The target is a PPC domain-containing protein from Oscillospiraceae.

Target sequence: MIYKLYGDTYAVRLERGEEVVASIAELCEKEGIRAGTVQGLGAADDATVGLYSIAEKKYYPTELKGDMEITALIGNISRQEGADAPYLHLHITLAKAGGQAVGGHLNWAVISATSELFVRKLPGVIGRFADPETGLNLTRFDLD

Starting binder, a minibinder of 80 residues: DDDDRRERRFRELAERLLEKLEENPGDDERQSELIKRFLRRIRRSGAGGYRRGMRQIRELLAKASPPFRSIFFQVFSQFQ

Computed backbone of the complex, before any changes:
Amino acid sequence: MIYKLYGDTYAVRLERGEEVVASIAELCEKEGIRAGTVQGLGAADDATVGLYSIAEKKYYPTELKGDMEITALIGNISRQEGADAPYLHLHITLAKAGGQAVGGHLNWAVISATSELFVRKLPGVIGRFADPETGLNLTRFDLD
Amino acid sequence: DDDDRRERRFRELAERLLEKLEENPGDDERQSELIKRFLRRIRRSGAGGYRRGMRQIRELLAKASPPFRSIFFQVFSQFQ
């Protein structure tokens, strides 16, 4: 992973074999990012995405293999109370052979050529709390 | 050489997780706690440790039975 800071935004290049979620987590730890935004694109050959069923409170995974274009990667950076590590909430859309688009909640994506990201560091803290009604970790804005 | 030793250590942690999941079939609460403990442990091993641990569990899960992959993804989707 190679990156440079431009104002409040890191321009990031991921290399072949690097995994998107773990790489962004590494950047956040090295650079002290406690709140932020993520956007980017690239190429992947191994990804897993999830679809959340509200009724069942369960994720349904889809495992994706082979050459794919990362046409959209978007998300945010926050922190659960008492956690040392960042909470990464990322969604991805990948284009497969023939241009078919698939995506969802990102579990992981392994870069097959390159990925180009912008990670903006926001001041302060965005928190997360477990909501029993949805079964999801929701944002909260009252920790700073 | 030192990198090989670290890879083997994280491989062993990931293999131990899958063994413990196999020993507790259908016990979602225990399996969820085992997965969270694994994820916290590799996170505490520094940025390099998290990356290595995730690579090892990803490779092992590719060969694991569907129930173990499913419970892992349930926990991991909300751990991140």

The structures and binding outcomes described here are all computed, and only experiments could confirm them.

## R43Q + R51K + F73H

This variant combined three swaps: R43Q on the binder's helix 2, R51K on helix 3 and F73H on helix 4. It is predicted to strengthen binding, and it became the incumbent. Gln43 kept its predecessor's contact with the target's Ala85 but lost a hydrogen bond to the backbone of Pro86. Lys51 held the salt bridge to the target's Glu26, as its positive charge allows, and also touched Ala22. Phe73 had lain against the target's Thr48, Pro61, Asn107 and Trp108. His73 still met Thr48, Pro61 and Trp108, and it added hydrogen bonds to Asn107, one of them from its own backbone. A ring that is both aromatic and polar plausibly suits that mixed surface, but the three swaps came together, so none can be credited alone.

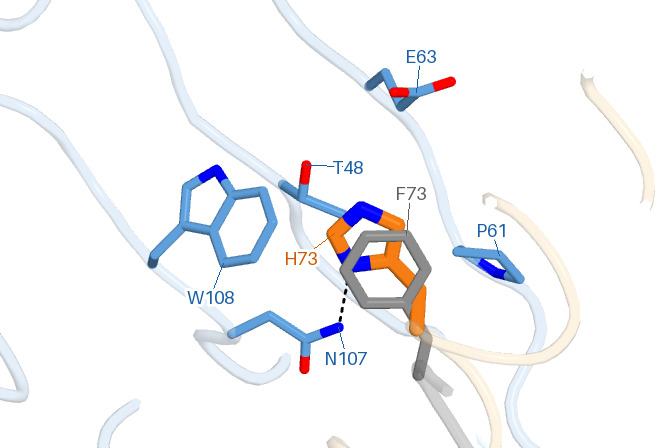
F73H, with the old side chain in gray, the new one in orange and the target's residues, including Thr48, Pro61, Asn107 and Trp108, in blue. Here and below, any dashes link polar atoms that lie close in one sampled model; only those that persist from model to model count as bonds in the text.

## R58Y

The next swap put tyrosine in place of Arg58, in the middle of helix 3. Computed binding goes down sharply, so the incumbent stayed. Arg58 had rested against the target's Glu19, Trp108 and Val110. With Tyr58 the model no longer settled on a trustworthy placement of the binder, so there are no new contacts to interpret. One likely factor is the loss of a positive charge close to the acidic Glu19.

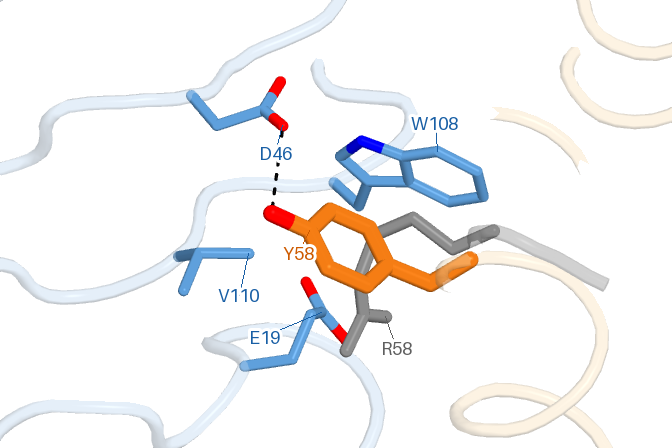
R58Y, shown with the target's Glu19, Asp46, Trp108 and Val110.

## L60V

Here Leu60, also on helix 3, became the slightly smaller valine. The variant comes out ahead in the prediction and was carried forward as the new incumbent. Neither side chain has a steady contact with the target, so the interface offers no explanation. The swap may act within the binder itself, but nothing in the contacts shows that.

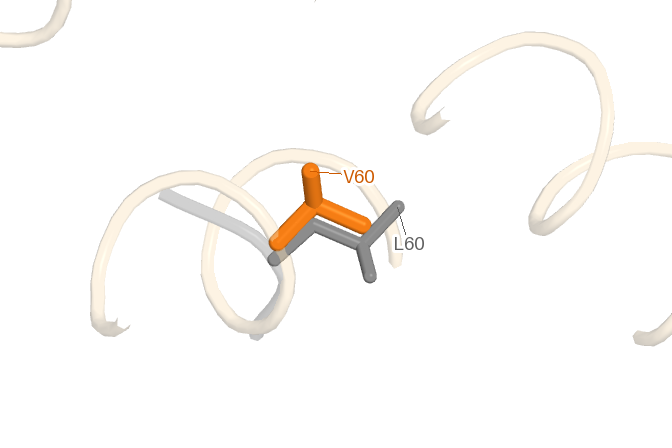
L60V, where no target residue is close enough to be drawn.

## F76L

Phe76 sits on helix 4, facing the target's Asn107, and this swap made it leucine. It is predicted to bind more tightly than the incumbent, whose place it took. Leu76 kept the contact with Asn107 and gained one with the target's Trp108, while the binder's Arg58 lost its touch on Glu19. A smaller side chain that is still nonpolar probably suits the space beside Trp108 better than the bulky phenyl ring did.

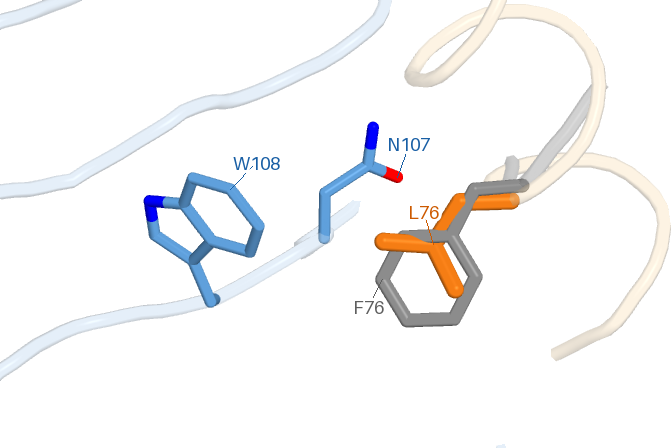
F76L, shown with the target's Asn107 and Trp108.

## K63G

Lys63, near the end of helix 3, was replaced by glycine, which removed its whole side chain. Computed binding is essentially unchanged, and the incumbent stayed. Neither the lysine nor the glycine had a steady contact with the target, so there was no interaction to lose. That fits the flat result.

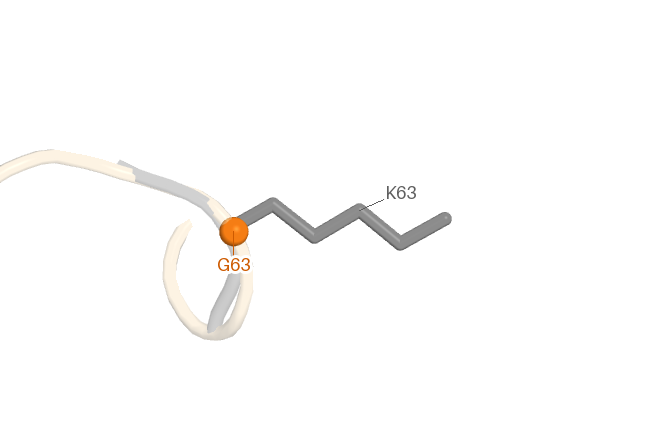
K63G, where no target residue is close enough to be drawn.

## S70F

This swap exchanged the small, polar Ser70 on helix 4 for phenylalanine. The prediction puts it level with the incumbent, which was kept. Ser70 had only grazed the target's Pro61, whereas Phe70 lay against Lys58, Tyr60 and Pro61. Elsewhere, Gln74 gained a hydrogen bond to the backbone of the target's Tyr59, but Ser77 lost its backbone hydrogen bond to His105. The new nonpolar contact may have been offset by that lost bond.

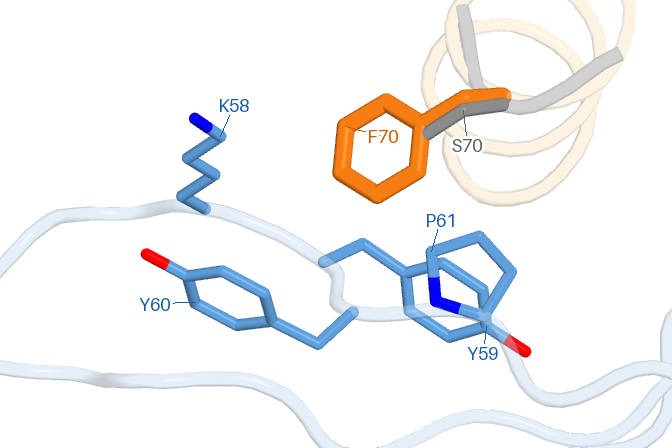
S70F, shown with the target's Lys58, Tyr59, Tyr60 and Pro61.

## Q74K

Gln74, one turn further along helix 4, was changed to lysine. This variant is predicted to bind about as well as the incumbent, so nothing was carried forward. Gln74 had touched the target's Lys58, while Lys74 sat against Pro61 instead, perhaps because two positive charges repel. At the far end of the interface, Ala47 lost its contacts with Glu26 and Glu29, and Lys51 picked up a hydrogen bond to the target's Ser23.

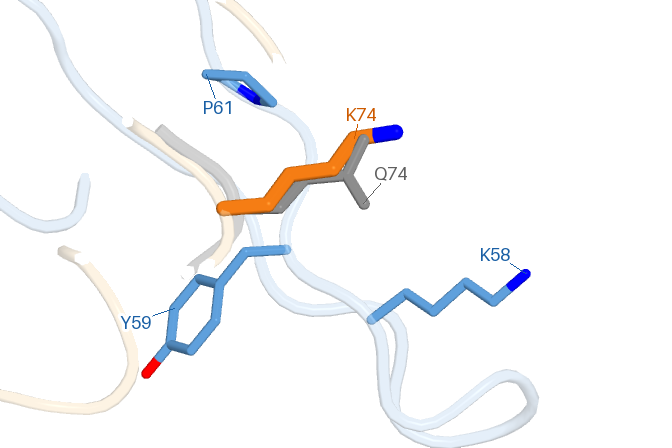
Q74K, shown with the target's Lys58, Tyr59 and Pro61.

## Q78K

Near the end of helix 4, Gln78 also became lysine. No real change in binding is predicted, and the incumbent held its place. Lys78 kept the contact with the target's Tyr59 and the backbone hydrogen bond to Asn137. Its side chain added a hydrogen bond to the backbone of Lys57. That gain may have been cancelled by placing another positive charge near the target's Lys57 and Lys58.

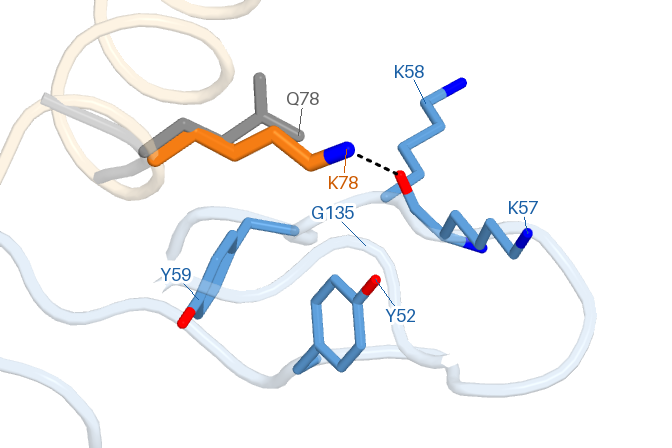
Q78K, shown with the target's Tyr52, Lys57, Lys58, Tyr59 and Gly135.

## R44Y

Attention moved to helix 2, where Arg44 had no steady contact with the target and was replaced by tyrosine. The variant comes out even with the incumbent in the prediction and was not adopted. Tyr44 did reach the target, touching Asp84 and Ala85 and forming a hydrogen bond to the backbone of Asp84. Meanwhile Ala47 lost its contacts with Glu26 and Glu29, and Lys51 gained a hydrogen bond to Ser23. The gains and losses may simply have balanced.

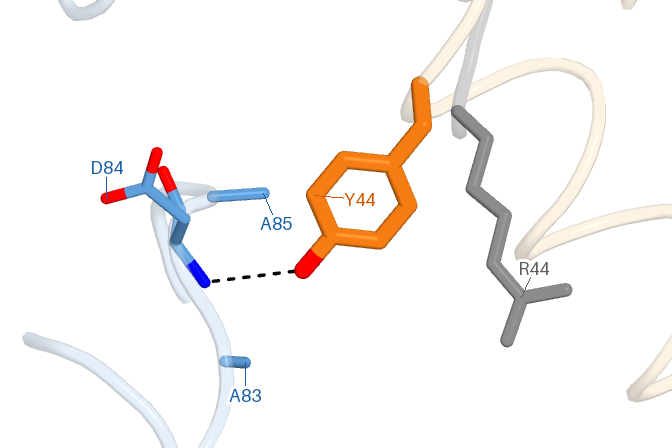
R44Y, shown with the target's Ala83, Asp84 and Ala85.

## A47L + R58K + L76I

Three swaps came together here: A47L and R58K on helix 3, and L76I on helix 4. The combination is computed to be unfavorable, and the incumbent stayed. Leu47 touched the target's Glu29 and Lys30 but lost Glu26 and the backbone hydrogen bond to Glu29. Lys58 kept Trp108 and Val110 and formed a salt bridge with Asp46, though it also sat close to the like-charged Lys65 of the target. Ile76 kept Asn107 but lost Trp108. That lost nonpolar contact may have contributed, but the blame cannot be divided among the three.

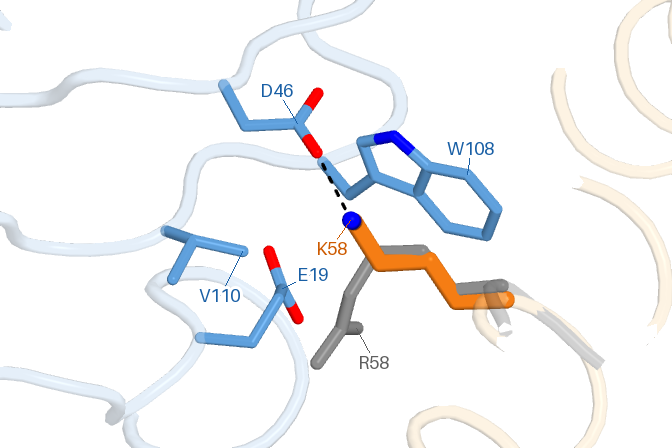
R58K, shown with the target's Glu19, Asp46, Trp108 and Val110.

## R69I

Arg69, at the start of helix 4, formed a salt bridge with the target's Glu63, and this swap made it isoleucine. Computed binding barely moves, so the incumbent was retained. Ile69 cannot form a salt bridge and only brushed Glu63. Ser77 also lost its hydrogen bonds to the target's His105 and Asn107. The flat outcome suggests that the model gives this charge pair little weight.

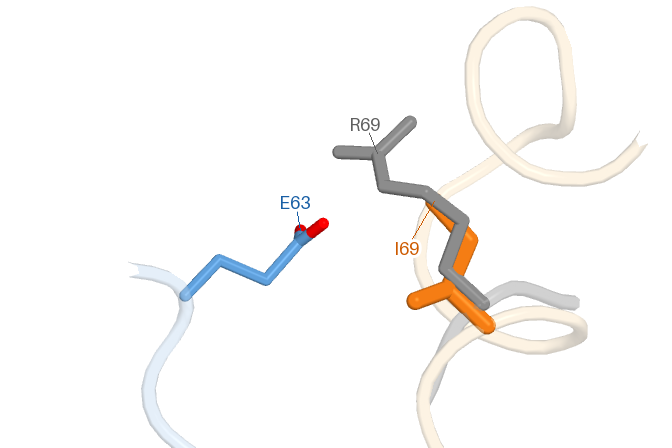
R69I, shown with the target's Glu63.

## A47S

Ala47, at the start of helix 3, was replaced by the similarly small but polar serine. The prediction shows no meaningful difference, and the incumbent remained. Ala47 had touched the target's Glu26 and Glu29 and made a backbone hydrogen bond to Glu29; Ser47 only grazed Glu29. Lys51 gained a hydrogen bond to Ser23, and Arg58 touched Glu19 again, which may have made up for the loss.

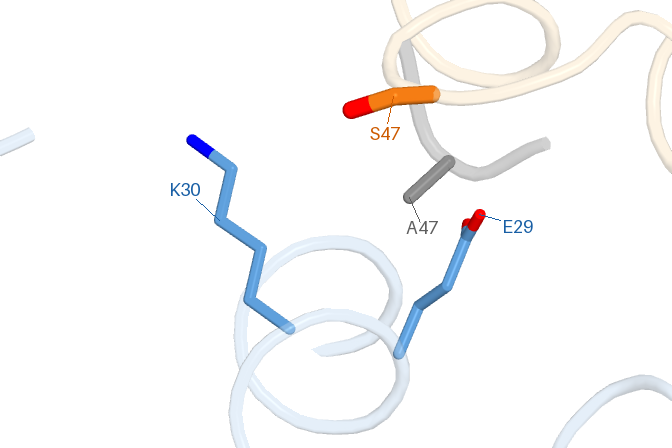
A47S, with the old binder laid onto the new pose, shown with the target's Glu29 and Lys30.

## R58A

This swap returned to Arg58 and cut it back to alanine. It is predicted to weaken binding, so the incumbent stayed. Arg58 had rested on the target's Trp108 and Val110, and Ala58 reached only Trp108. Leu76 lost its own contact with Trp108, and Ala47 its hydrogen bond to Glu29. The likeliest reason is that alanine is too short, and lacks the charge, to do arginine's job here.

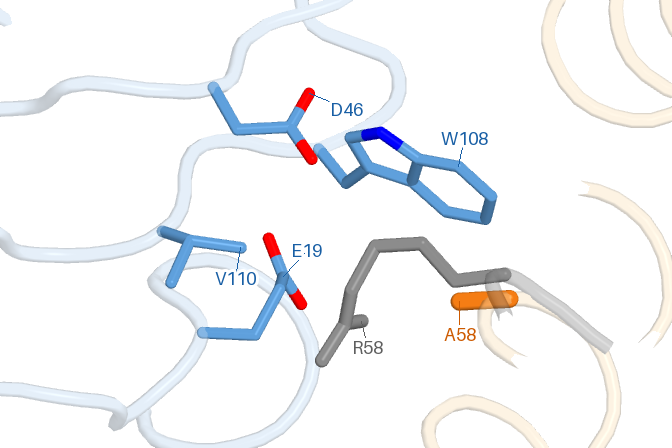
R58A, shown with the target's Glu19, Asp46, Trp108 and Val110.

## R44H

Arg44 on helix 2 was tried again, this time as histidine. Predicted binding stays where it was, as does the incumbent. Like the arginine, His44 had no steady contact with the target. Lys51 gained a hydrogen bond to Ser23 while Ala47 lost its contacts with Glu26 and Glu29, the same exchange seen with R44Y.

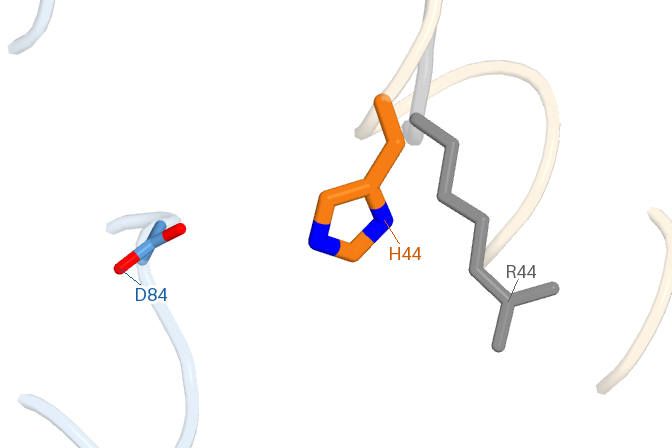
R44H, shown with the target's Asp84.

## L76H

Leu76 on helix 4 was exchanged for histidine, a polar ring. The variant comes out behind in the prediction, and the incumbent was kept. His76 still touched the target's Asn107 but lost Trp108, the contact that had arrived with leucine. A polar side chain is probably a poorer partner for that large aromatic surface.

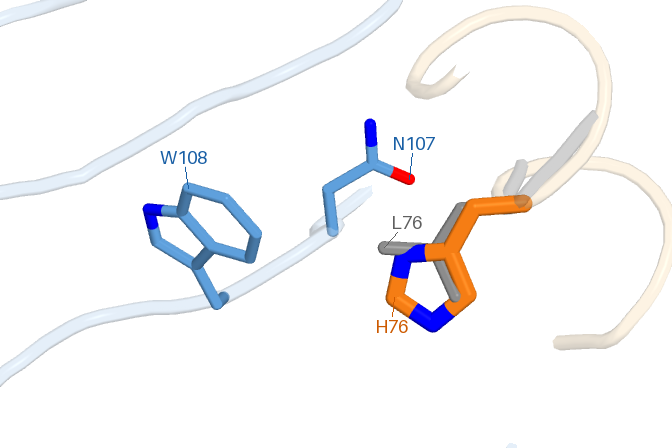
L76H, shown with the target's Asn107 and Trp108.

## R69M + Q74L + F79N

The last variant joined three swaps on helix 4: R69M, Q74L and F79N. It is predicted to bind far more weakly, and the incumbent stood. Met69 gave up the salt bridge with the target's Glu63 and touched Trp108 instead. Leu74 moved from Lys58 to Pro61, and Asn79 lost a faint contact with Tyr87. Losing the salt bridge is unlikely to be the whole cause, since R69I lost it too and came out level. The contacts do not show which swap did the damage.

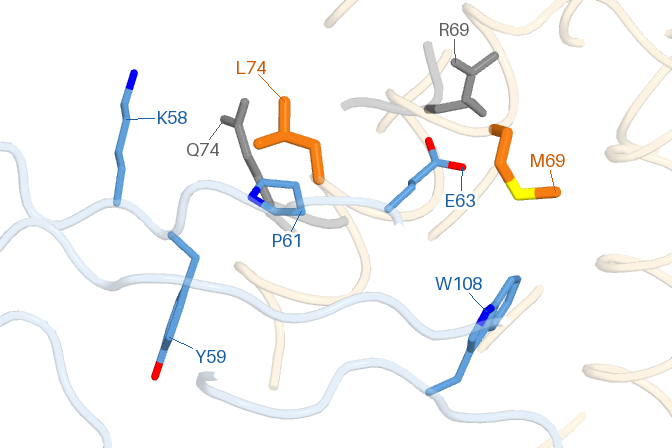
Q74L and R69M, shown with the target's Lys58, Tyr59, Pro61, Glu63 and Trp108.

## The final design

The best design carries R43Q, R51K, F73H, L60V and F76L, and is predicted to bind far more tightly than the starting binder.

Final binder: DDDDRRERRFRELAERLLEKLEENPGDDERQSELIKRFLRRIQRSGAGGYKRGMRQIREVLAKASPPFRSIFHQVLSQFQ

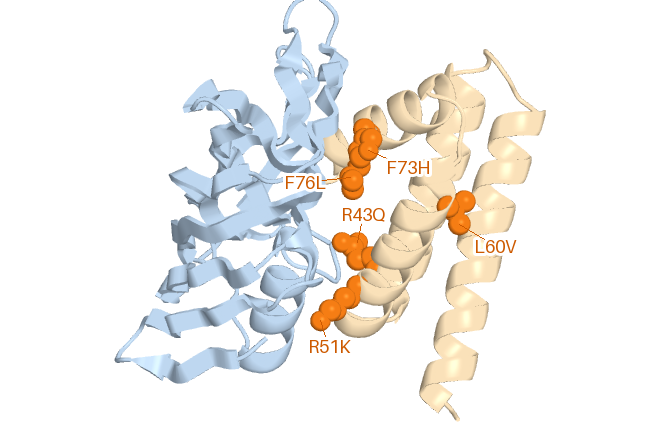
The whole final complex, with the target in pale blue, the binder in pale orange and the side chains that differ from the start as orange spheres.

## What this target wants from a binder

The predictions favor a binder built around the target's Trp108. Position 58 mattered most clearly: keep arginine there, since tyrosine and alanine both came out behind, and lysine did so in a combination. Position 76 calls for a nonpolar side chain that reaches Trp108. Leucine did better than phenylalanine or histidine, while isoleucine was tried only alongside other swaps.

At position 73, histidine looks well suited to the mix of Trp108, Pro61 and the polar Asn107, and at position 51 a positive charge answers the target's acidic Glu26. Both swaps arrived together with R43Q, so their separate worth is unproven. Valine at position 60 is favored too, for reasons the interface does not reveal.

Positions 44, 47, 63, 70, 74, 78 and 69 tolerated the single swaps tried, even when contacts changed. New contacts at 44, 70 and 78 brought no predicted gain, so a contact alone is a weak reason to choose a swap. What to avoid is shortening or neutralizing Arg58, putting a polar side chain at 76, and changing 69, 74 and 79 together as methionine, leucine and asparagine.